Engineer: The target is a DUF3775 domain-containing protein from Alphaproteobacteria, with this sequence: MAETLQETEGDLSRDEITQEIESMNDEQKDALVALFWIGRGDAEPAEWEATKALARQQHDGLVSRYLLGQPEVGEFLTEGLERMLEFGVD

The starting binder is a nanobody, numbered sequentially along its chain: QVQLVESGGGLVQAGGSLRLSCAASGFTNSVWRMEWYRQAPGKEREGVASIVISGHGTRYADSVKGRFTISRDNAKNTVYLQMNSLKPEDTAVYYCNVRVLSLREPAQEYWGQGTQVTVSA

Co-folded model of the target and the binder:
Amino acid sequence: MAETLQETEGDLSRDEITQEIESMNDEQKDALVALFWIGRGDAEPAEWEATKALARQQHDGLVSRYLLGQPEVGEFLTEGLERMLEFGVD
Amino acid sequence: QVQLVESGGGLVQAGGSLRLSCAASGFTNSVWRMEWYRQAPGKEREGVASIVISGHGTRYADSVKGRFTISRDNAKNTVYLQMNSLKPEDTAVYYCNVRVLSLREPAQEYWGQGTQVTVSA
């Protein structure tokens, strides 16, 4: 039971993230990438606008493919959001 | 082929000035951040100045604030470090560093060979 739930849970989480990303507009996708990069430590919260602009510059509609190819994407998105909230910028 | 070539180092008396240059070539990806680091003999490499490509995000080590200025000439793919009011403590090999952040490749970091700065009393 637990093994089956873990495997199913992992697949459902990936599929749910994919569907949510694919429903976003370009501005939302850029913000999502920026949160991921901030959460991973590649950028700092104070650099929010520049980080979104970098994502926009490279944006070609493949944001879901990029994010789903990254290890621990959910954890880094969560960390990115937490860092932005602590910084005080939405 | 990515290359970073530093120049502008040399011997200068305390109180003097130098301008370091880092010429970047071979980059096909968006350069995210360019930085200067330095390493004095027997010490660890430390960050000196950093610039985000947008041109608005500059940062400086406390020991150089007000004396050093980082800038970029995008047309020449070159970053500069203007070093004023130099002190003997600024003696080090100065390294250029470039970070690339990309949706298509892993994050990448590149280093130059370094340029020696020597400040005599």

Analyst: Every structure and every change in binding here is a prediction, not a measurement.

Engineer: In the binder's CDR2, Val52 rests against the target's Glu47. What happens with valine 52 to tyrosine?

Analyst: The calculation disfavors it. The mutant has no reliable bound pose, so its contacts are unknown. A large aromatic ring may not fit where the compact valine sits. The starting design remains the template, the best design so far, on which each substitution is made.

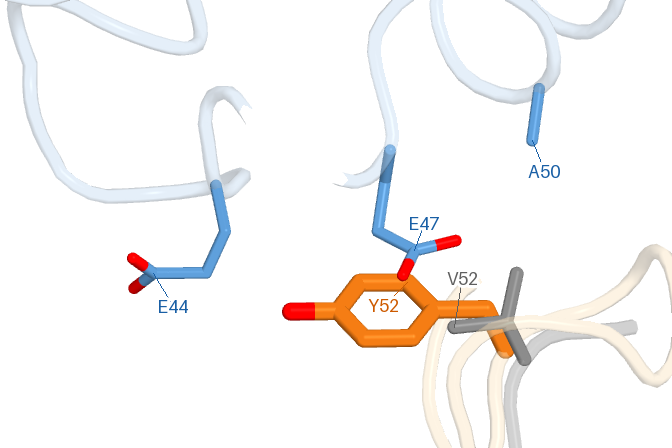
Valine 52 to tyrosine near the target's Glu44, Glu47 and Ala50, with the old side chain gray, the new one orange and target residues blue. Dashes in these pictures mark polar contacts in a single prediction; the text goes by what most predictions agree on, which may be fewer bonds.

Engineer: Leu101 in CDR3 lies against the target's Trp37, Asp42 and Leu54, and its backbone hydrogen-bonds to Gln58. How about leucine 101 to isoleucine?

Analyst: That is disfavored, and the model cannot place the binder with confidence. Isoleucine is just as large and similarly hydrophobic, but branches closer to the backbone, which suggests that shape matters at this spot. Leucine stays.

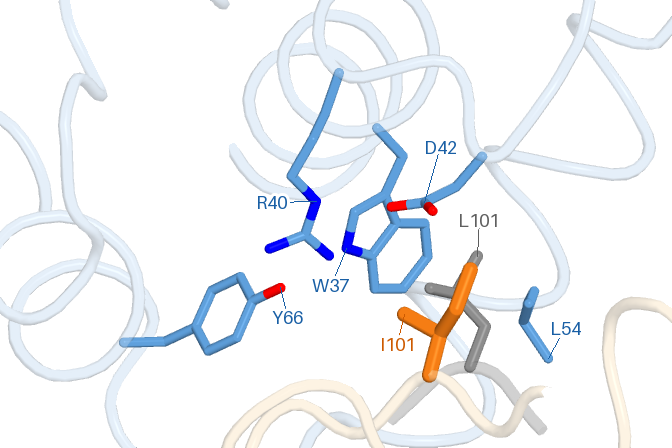
Leucine 101 to isoleucine, with the target's Trp37, Arg40, Asp42, Leu54 and Tyr66.

Engineer: Its neighbor Ser102 only grazes the target's Trp37, Gln58 and Tyr66. What does serine 102 to tyrosine do?

Analyst: It is disfavored by the calculation, with no dependable pose, so serine is kept. Light contact need not mean spare room, and the ring may crowd the loop or the target.

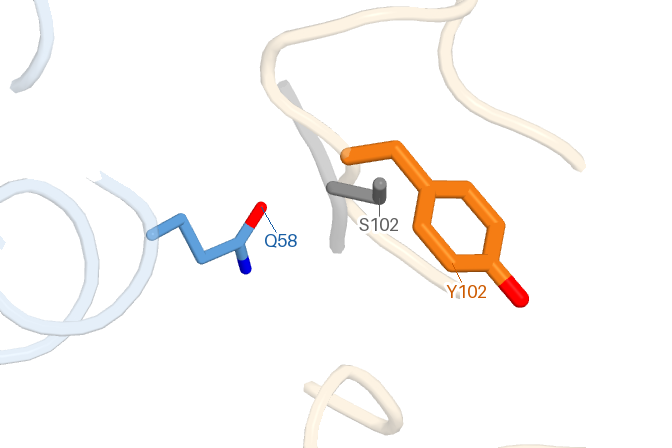
Serine 102 to tyrosine beside the target's Gln58.

Engineer: Over in CDR1, Ser30 brushes the target's Gln57. And serine 30 to lysine?

Analyst: The mutant is disfavored and the template stands. Its binding position is uncertain, and so slight an original contact offers little explanation for the loss.

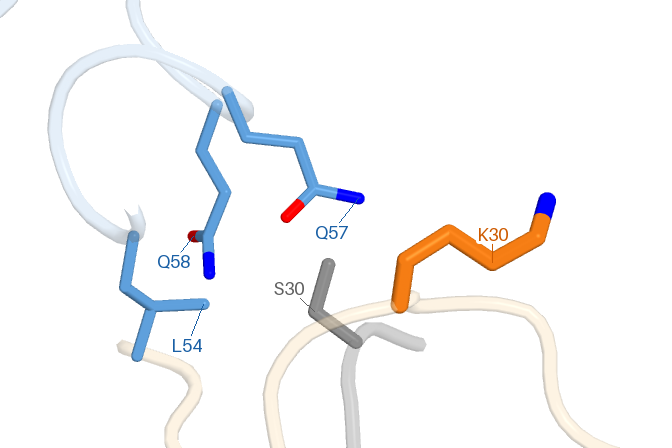
Serine 30 to lysine, laid onto the earlier design's pose, near the target's Leu54, Gln57 and Gln58.

Engineer: Ala107 in CDR3 makes faint contact with the target's Asp42. How does alanine 107 to proline fare?

Analyst: The calculation favors it, and it becomes the template. Pro107 sits against the target's Arg40, although the binder's Arg59 loses its contact with the target's Glu44. Proline's ring can lie along the hydrocarbon stretch of an arginine, and it restricts the backbone, so it may both add contact and steady CDR3.

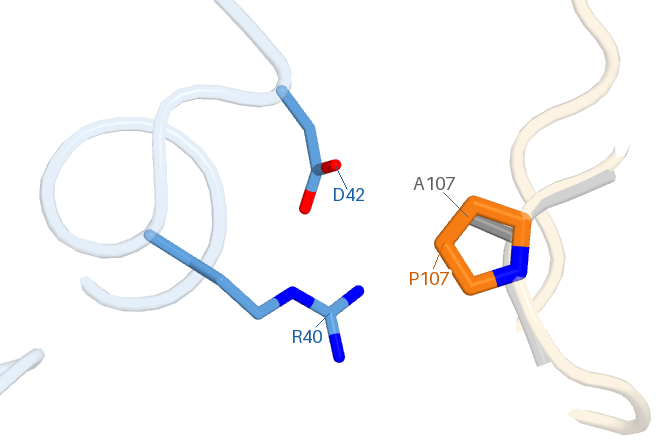
Alanine 107 to proline, with the target's Arg40 and Asp42.

Engineer: The binder's Leu103 nestles among the target's Val33, Trp37, Gln58, His59 and Tyr66, with a backbone hydrogen bond to Gln58. What about leucine 103 to methionine?

Analyst: This substitution is favored and joins Pro107 in the template. Met103 keeps those interactions and also reaches the target's Val63. Its longer, flexible side chain probably fills this largely hydrophobic patch more completely, and sulfur generally sits well beside aromatic rings.

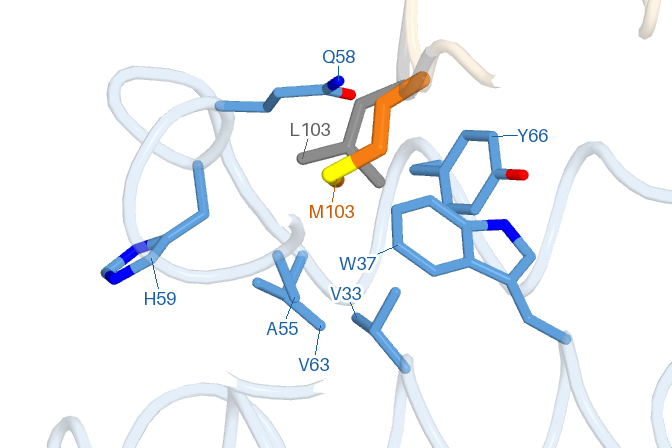
Leucine 103 to methionine among the target's Val33, Trp37, Gln58, His59, Val63 and Tyr66.

Engineer: Back to the binder's Leu101, which meets the target's Trp37, Asp42 and Leu54 and bonds to Gln58 through its backbone. Suppose we change leucine 101 to tyrosine?

Analyst: It is strongly disfavored, and no trustworthy pose emerges. Taken with the isoleucine result, this points to a snug site that suits leucine's outline and tolerates neither different branching nor a bulky ring. Leucine is retained.

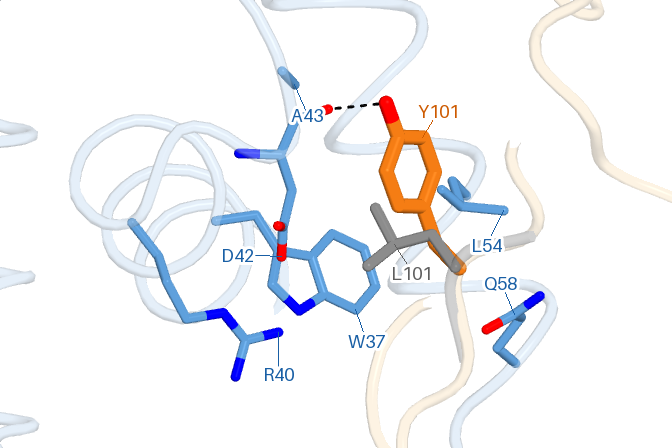
Leucine 101 to tyrosine, with the target's Trp37, Arg40, Asp42, Ala43, Leu54 and Gln58.

Engineer: Glu105 in CDR3 has no consistent contact with the target. What comes of glutamate 105 to glycine?

Analyst: The calculation is essentially indifferent, so the template keeps glutamate. Glycine makes no lasting contact either. The side chain and its charge appear to contribute little to predicted binding.

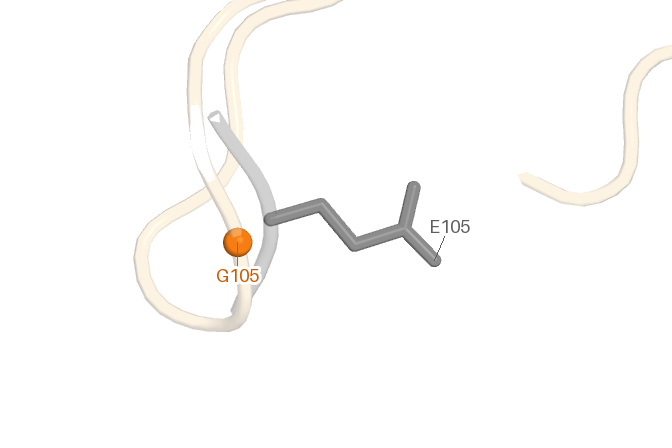
Glutamate 105 to glycine, with no target residue close enough to draw.

Engineer: The binder's Ser102 still just skims the target's Trp37, Gln58 and Tyr66. How does serine 102 to lysine do?

Analyst: It is heavily disfavored, with the binder's placement left uncertain. Tyrosine and lysine differ greatly in chemistry but are both much bigger than serine, so limited space is a plausible common cause. Serine remains.

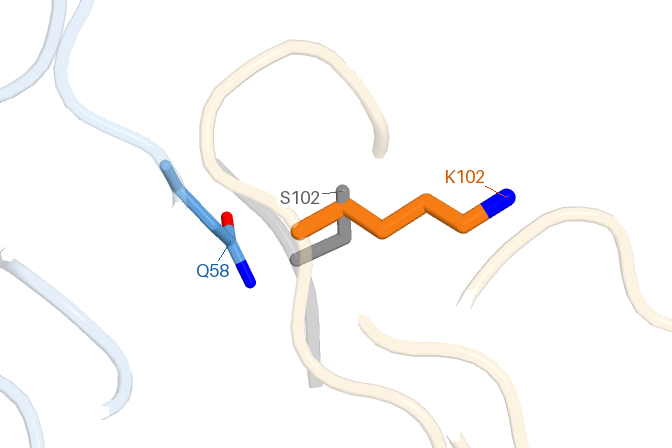
Serine 102 to lysine beside the target's Gln58.

Engineer: The binder's Pro107 leans on the target's Arg40. What is the effect of proline 107 to tyrosine?

Analyst: The calculation strongly disfavors it, so proline stays. Tyr107 finds no stable contact with the target. Elsewhere, the binder's Trp32 gains the target's Glu47, while the binder's Met103 gains the target's Ala55 and loses His59. Tyrosine can stack on arginine in principle, but here proline's compact, constrained ring seems to be what suits the loop.

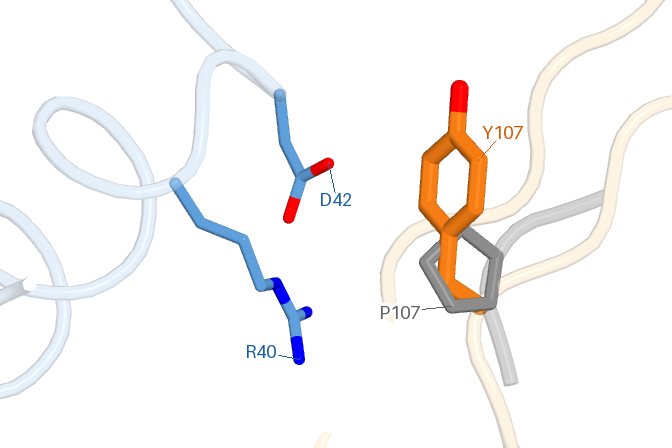
Proline 107 to tyrosine, with the target's Arg40 and Asp42.

Engineer: Ser54 in CDR2 is in marginal contact with the target's Ala50. What about serine 54 to glycine?

Analyst: Glycine is favored and enters the template. It has no persistent target contact, so the interface does not explain the gain. Glycine permits backbone angles that other residues find costly, which might ease the CDR2 turn.

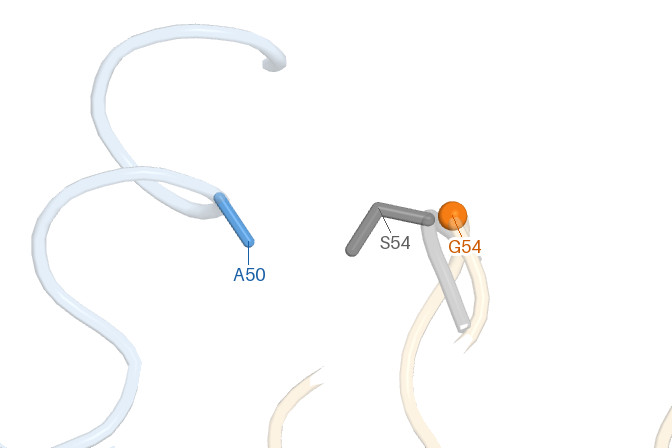
Serine 54 to glycine near the target's Ala50.

Engineer: In this template, the binder's Met103 touches the target's Val33, Trp37, Gln58, Val63 and Tyr66, and has the backbone hydrogen bond to Gln58. What happens with methionine 103 to serine?

Analyst: The mutant is disfavored by a wide margin, and methionine is kept. Ser103 retains that bond, adds one to the backbone of the target's Gln58 and still meets Tyr66, but it loses Val33, Trp37 and Val63. The added hydrogen bond apparently cannot make up for leaving the hydrophobic patch unfilled.

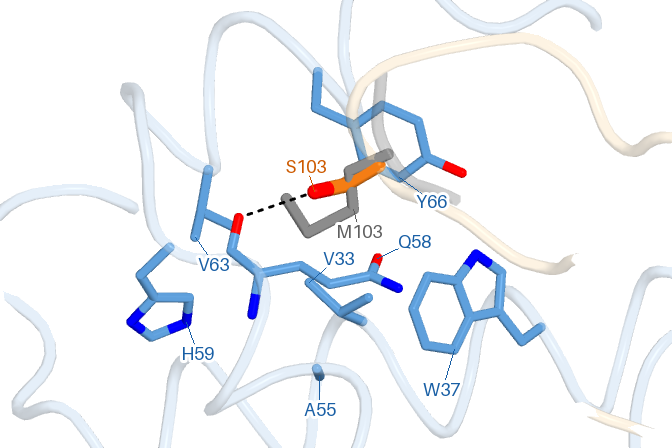
Methionine 103 to serine among the target's Val33, Trp37, Gln58, Val63 and Tyr66.

Engineer: The binder's Arg104 forms a salt bridge with the target's Asp60 in the starting design, but in the template it only grazes Gln58. And arginine 104 to glutamine?

Analyst: That comes out about neutral, and arginine stays. Gln104 lightly touches the target's Gln58 and Asp60. Since removing the positive charge changes so little, the salt bridge is probably not a main support of the predicted complex.

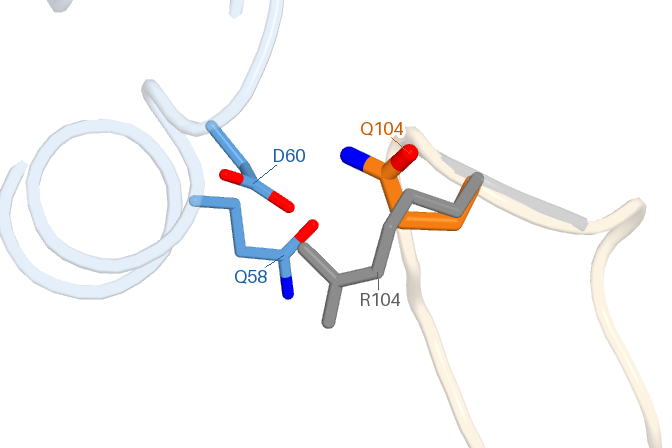
Arginine 104 to glutamine, with the target's Gln58 and Asp60.

Engineer: Consider the binder's Met103 again, set against the target's Val33, Trp37, Gln58, Val63 and Tyr66. How does methionine 103 to valine compare?

Analyst: Valine is disfavored, though less severely than serine, and the template is unchanged. It holds the target's Trp37, Gln58 and Tyr66, along with the backbone hydrogen bond, but falls short of Val33 and Val63. All the residues tried here fit the idea that this patch rewards hydrophobic reach: methionine spans it best, leucine nearly does, and valine and serine are too short.

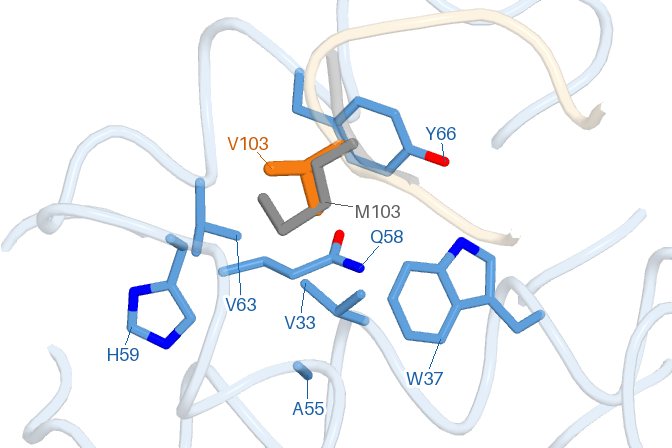
Methionine 103 to valine among the target's Val33, Trp37, Gln58, Val63 and Tyr66.

Engineer: Val100 in CDR3 makes no regular contact with the target. What does valine 100 to threonine give?

Analyst: A mutant that the calculation favors, and a new template. Thr100 also stays clear of the target, so contacts cannot account for it. Threonine keeps valine's branched shape while replacing a methyl with a hydroxyl, which may suit solvent exposure or help support the loop.

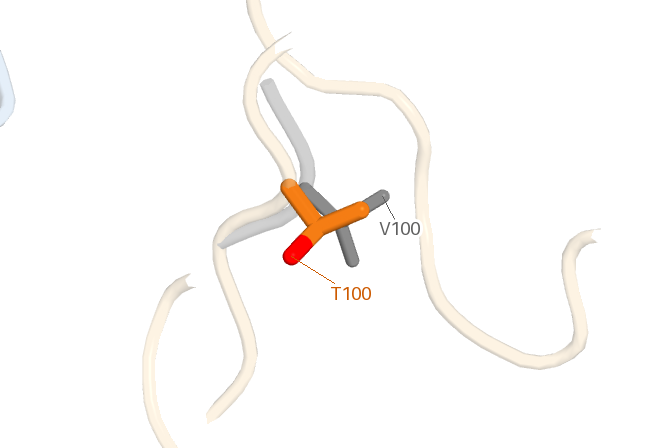
Valine 100 to threonine, with no target residue near enough to show.

Engineer: The binder's Val52 still lies against the target's Glu47. What about valine 52 to proline?

Analyst: It is sharply disfavored, so valine stays. Pro52 still touches Glu47, but the binder's Pro107 loses the target's Arg40. Proline removes a backbone hydrogen-bond donor and may distort CDR2 enough to shift the binder. With tyrosine also disfavored, the position seems to need both modest size and an ordinary backbone.

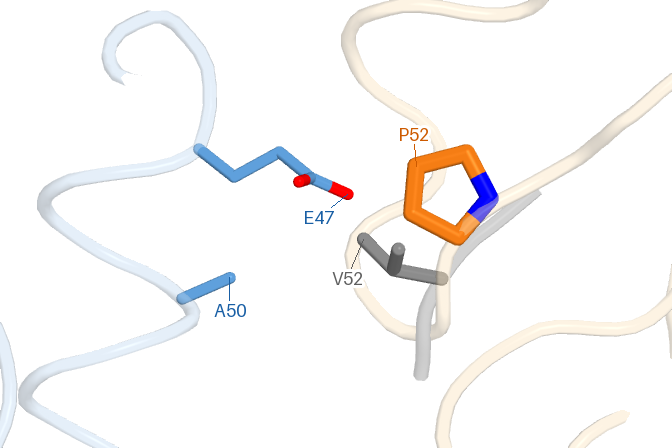
Valine 52 to proline, with the target's Glu47 and Ala50.

Engineer: Arg99 in CDR3 has no sustained contact with the target. How does arginine 99 to lysine turn out?

Analyst: The calculation shows no clear preference, and arginine is retained. Lysine preserves the positive charge and likewise makes no firm contact, so the interface probably sees little difference.

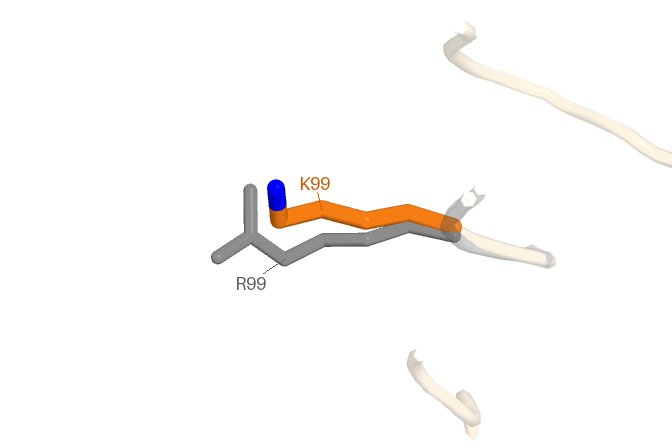
Arginine 99 to lysine, with no target residue within drawing range.

Engineer: Which design is best overall?

Analyst: The template carrying serine 54 to glycine, valine 100 to threonine, leucine 103 to methionine and alanine 107 to proline. It is strongly favored over the starting design, and its interface is predicted with confidence. Its sequence is: QVQLVESGGGLVQAGGSLRLSCAASGFTNSVWRMEWYRQAPGKEREGVASIVIGGHGTRYADSVKGRFTISRDNAKNTVYLQMNSLKPEDTAVYYCNVRTLSMREPPQEYWGQGTQVTVSA

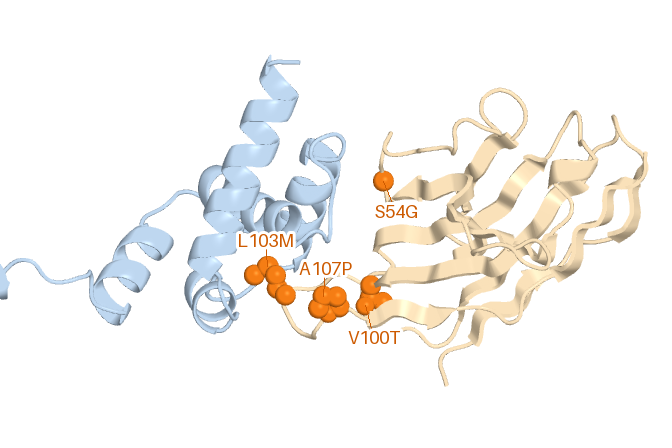
The final complex, with the target pale blue, the binder pale orange and side chains that differ from the start as orange spheres.

Engineer: So what does this target want from a binder?

Analyst: The predictions favor closely fitted hydrophobic side chains in CDR3, set against the target's helices. Position 101 prefers leucine, against the target's Trp37, Asp42 and Leu54. Position 103 prefers a long, flexible methionine that reaches Val33, Trp37, Val63 and Tyr66. Both binder residues hydrogen-bond through their backbones to the target's Gln58. A small serine does best between them, and proline at 107 suits the target's Arg40.

In CDR1, the binder's Trp32 covers the target's Ala43, Ala50, Thr51 and Leu54, while Arg33 forms a salt bridge with the target's Glu47. Both hydrogen-bond to the backbone of the target's Asp42, though neither is varied, so their importance is inferred from structure alone. The binder's Val52 also meets Glu47. Its Arg104 pairs with the target's Asp60 in the final model, but that charge appears dispensable. Gly54 and Thr100 are favored without direct contact, perhaps through loop shape.

On the binder, the predictions argue against tyrosine or proline at 52, isoleucine or tyrosine at 101, large residues at 102, short ones at 103, tyrosine at 107 and lysine at 30.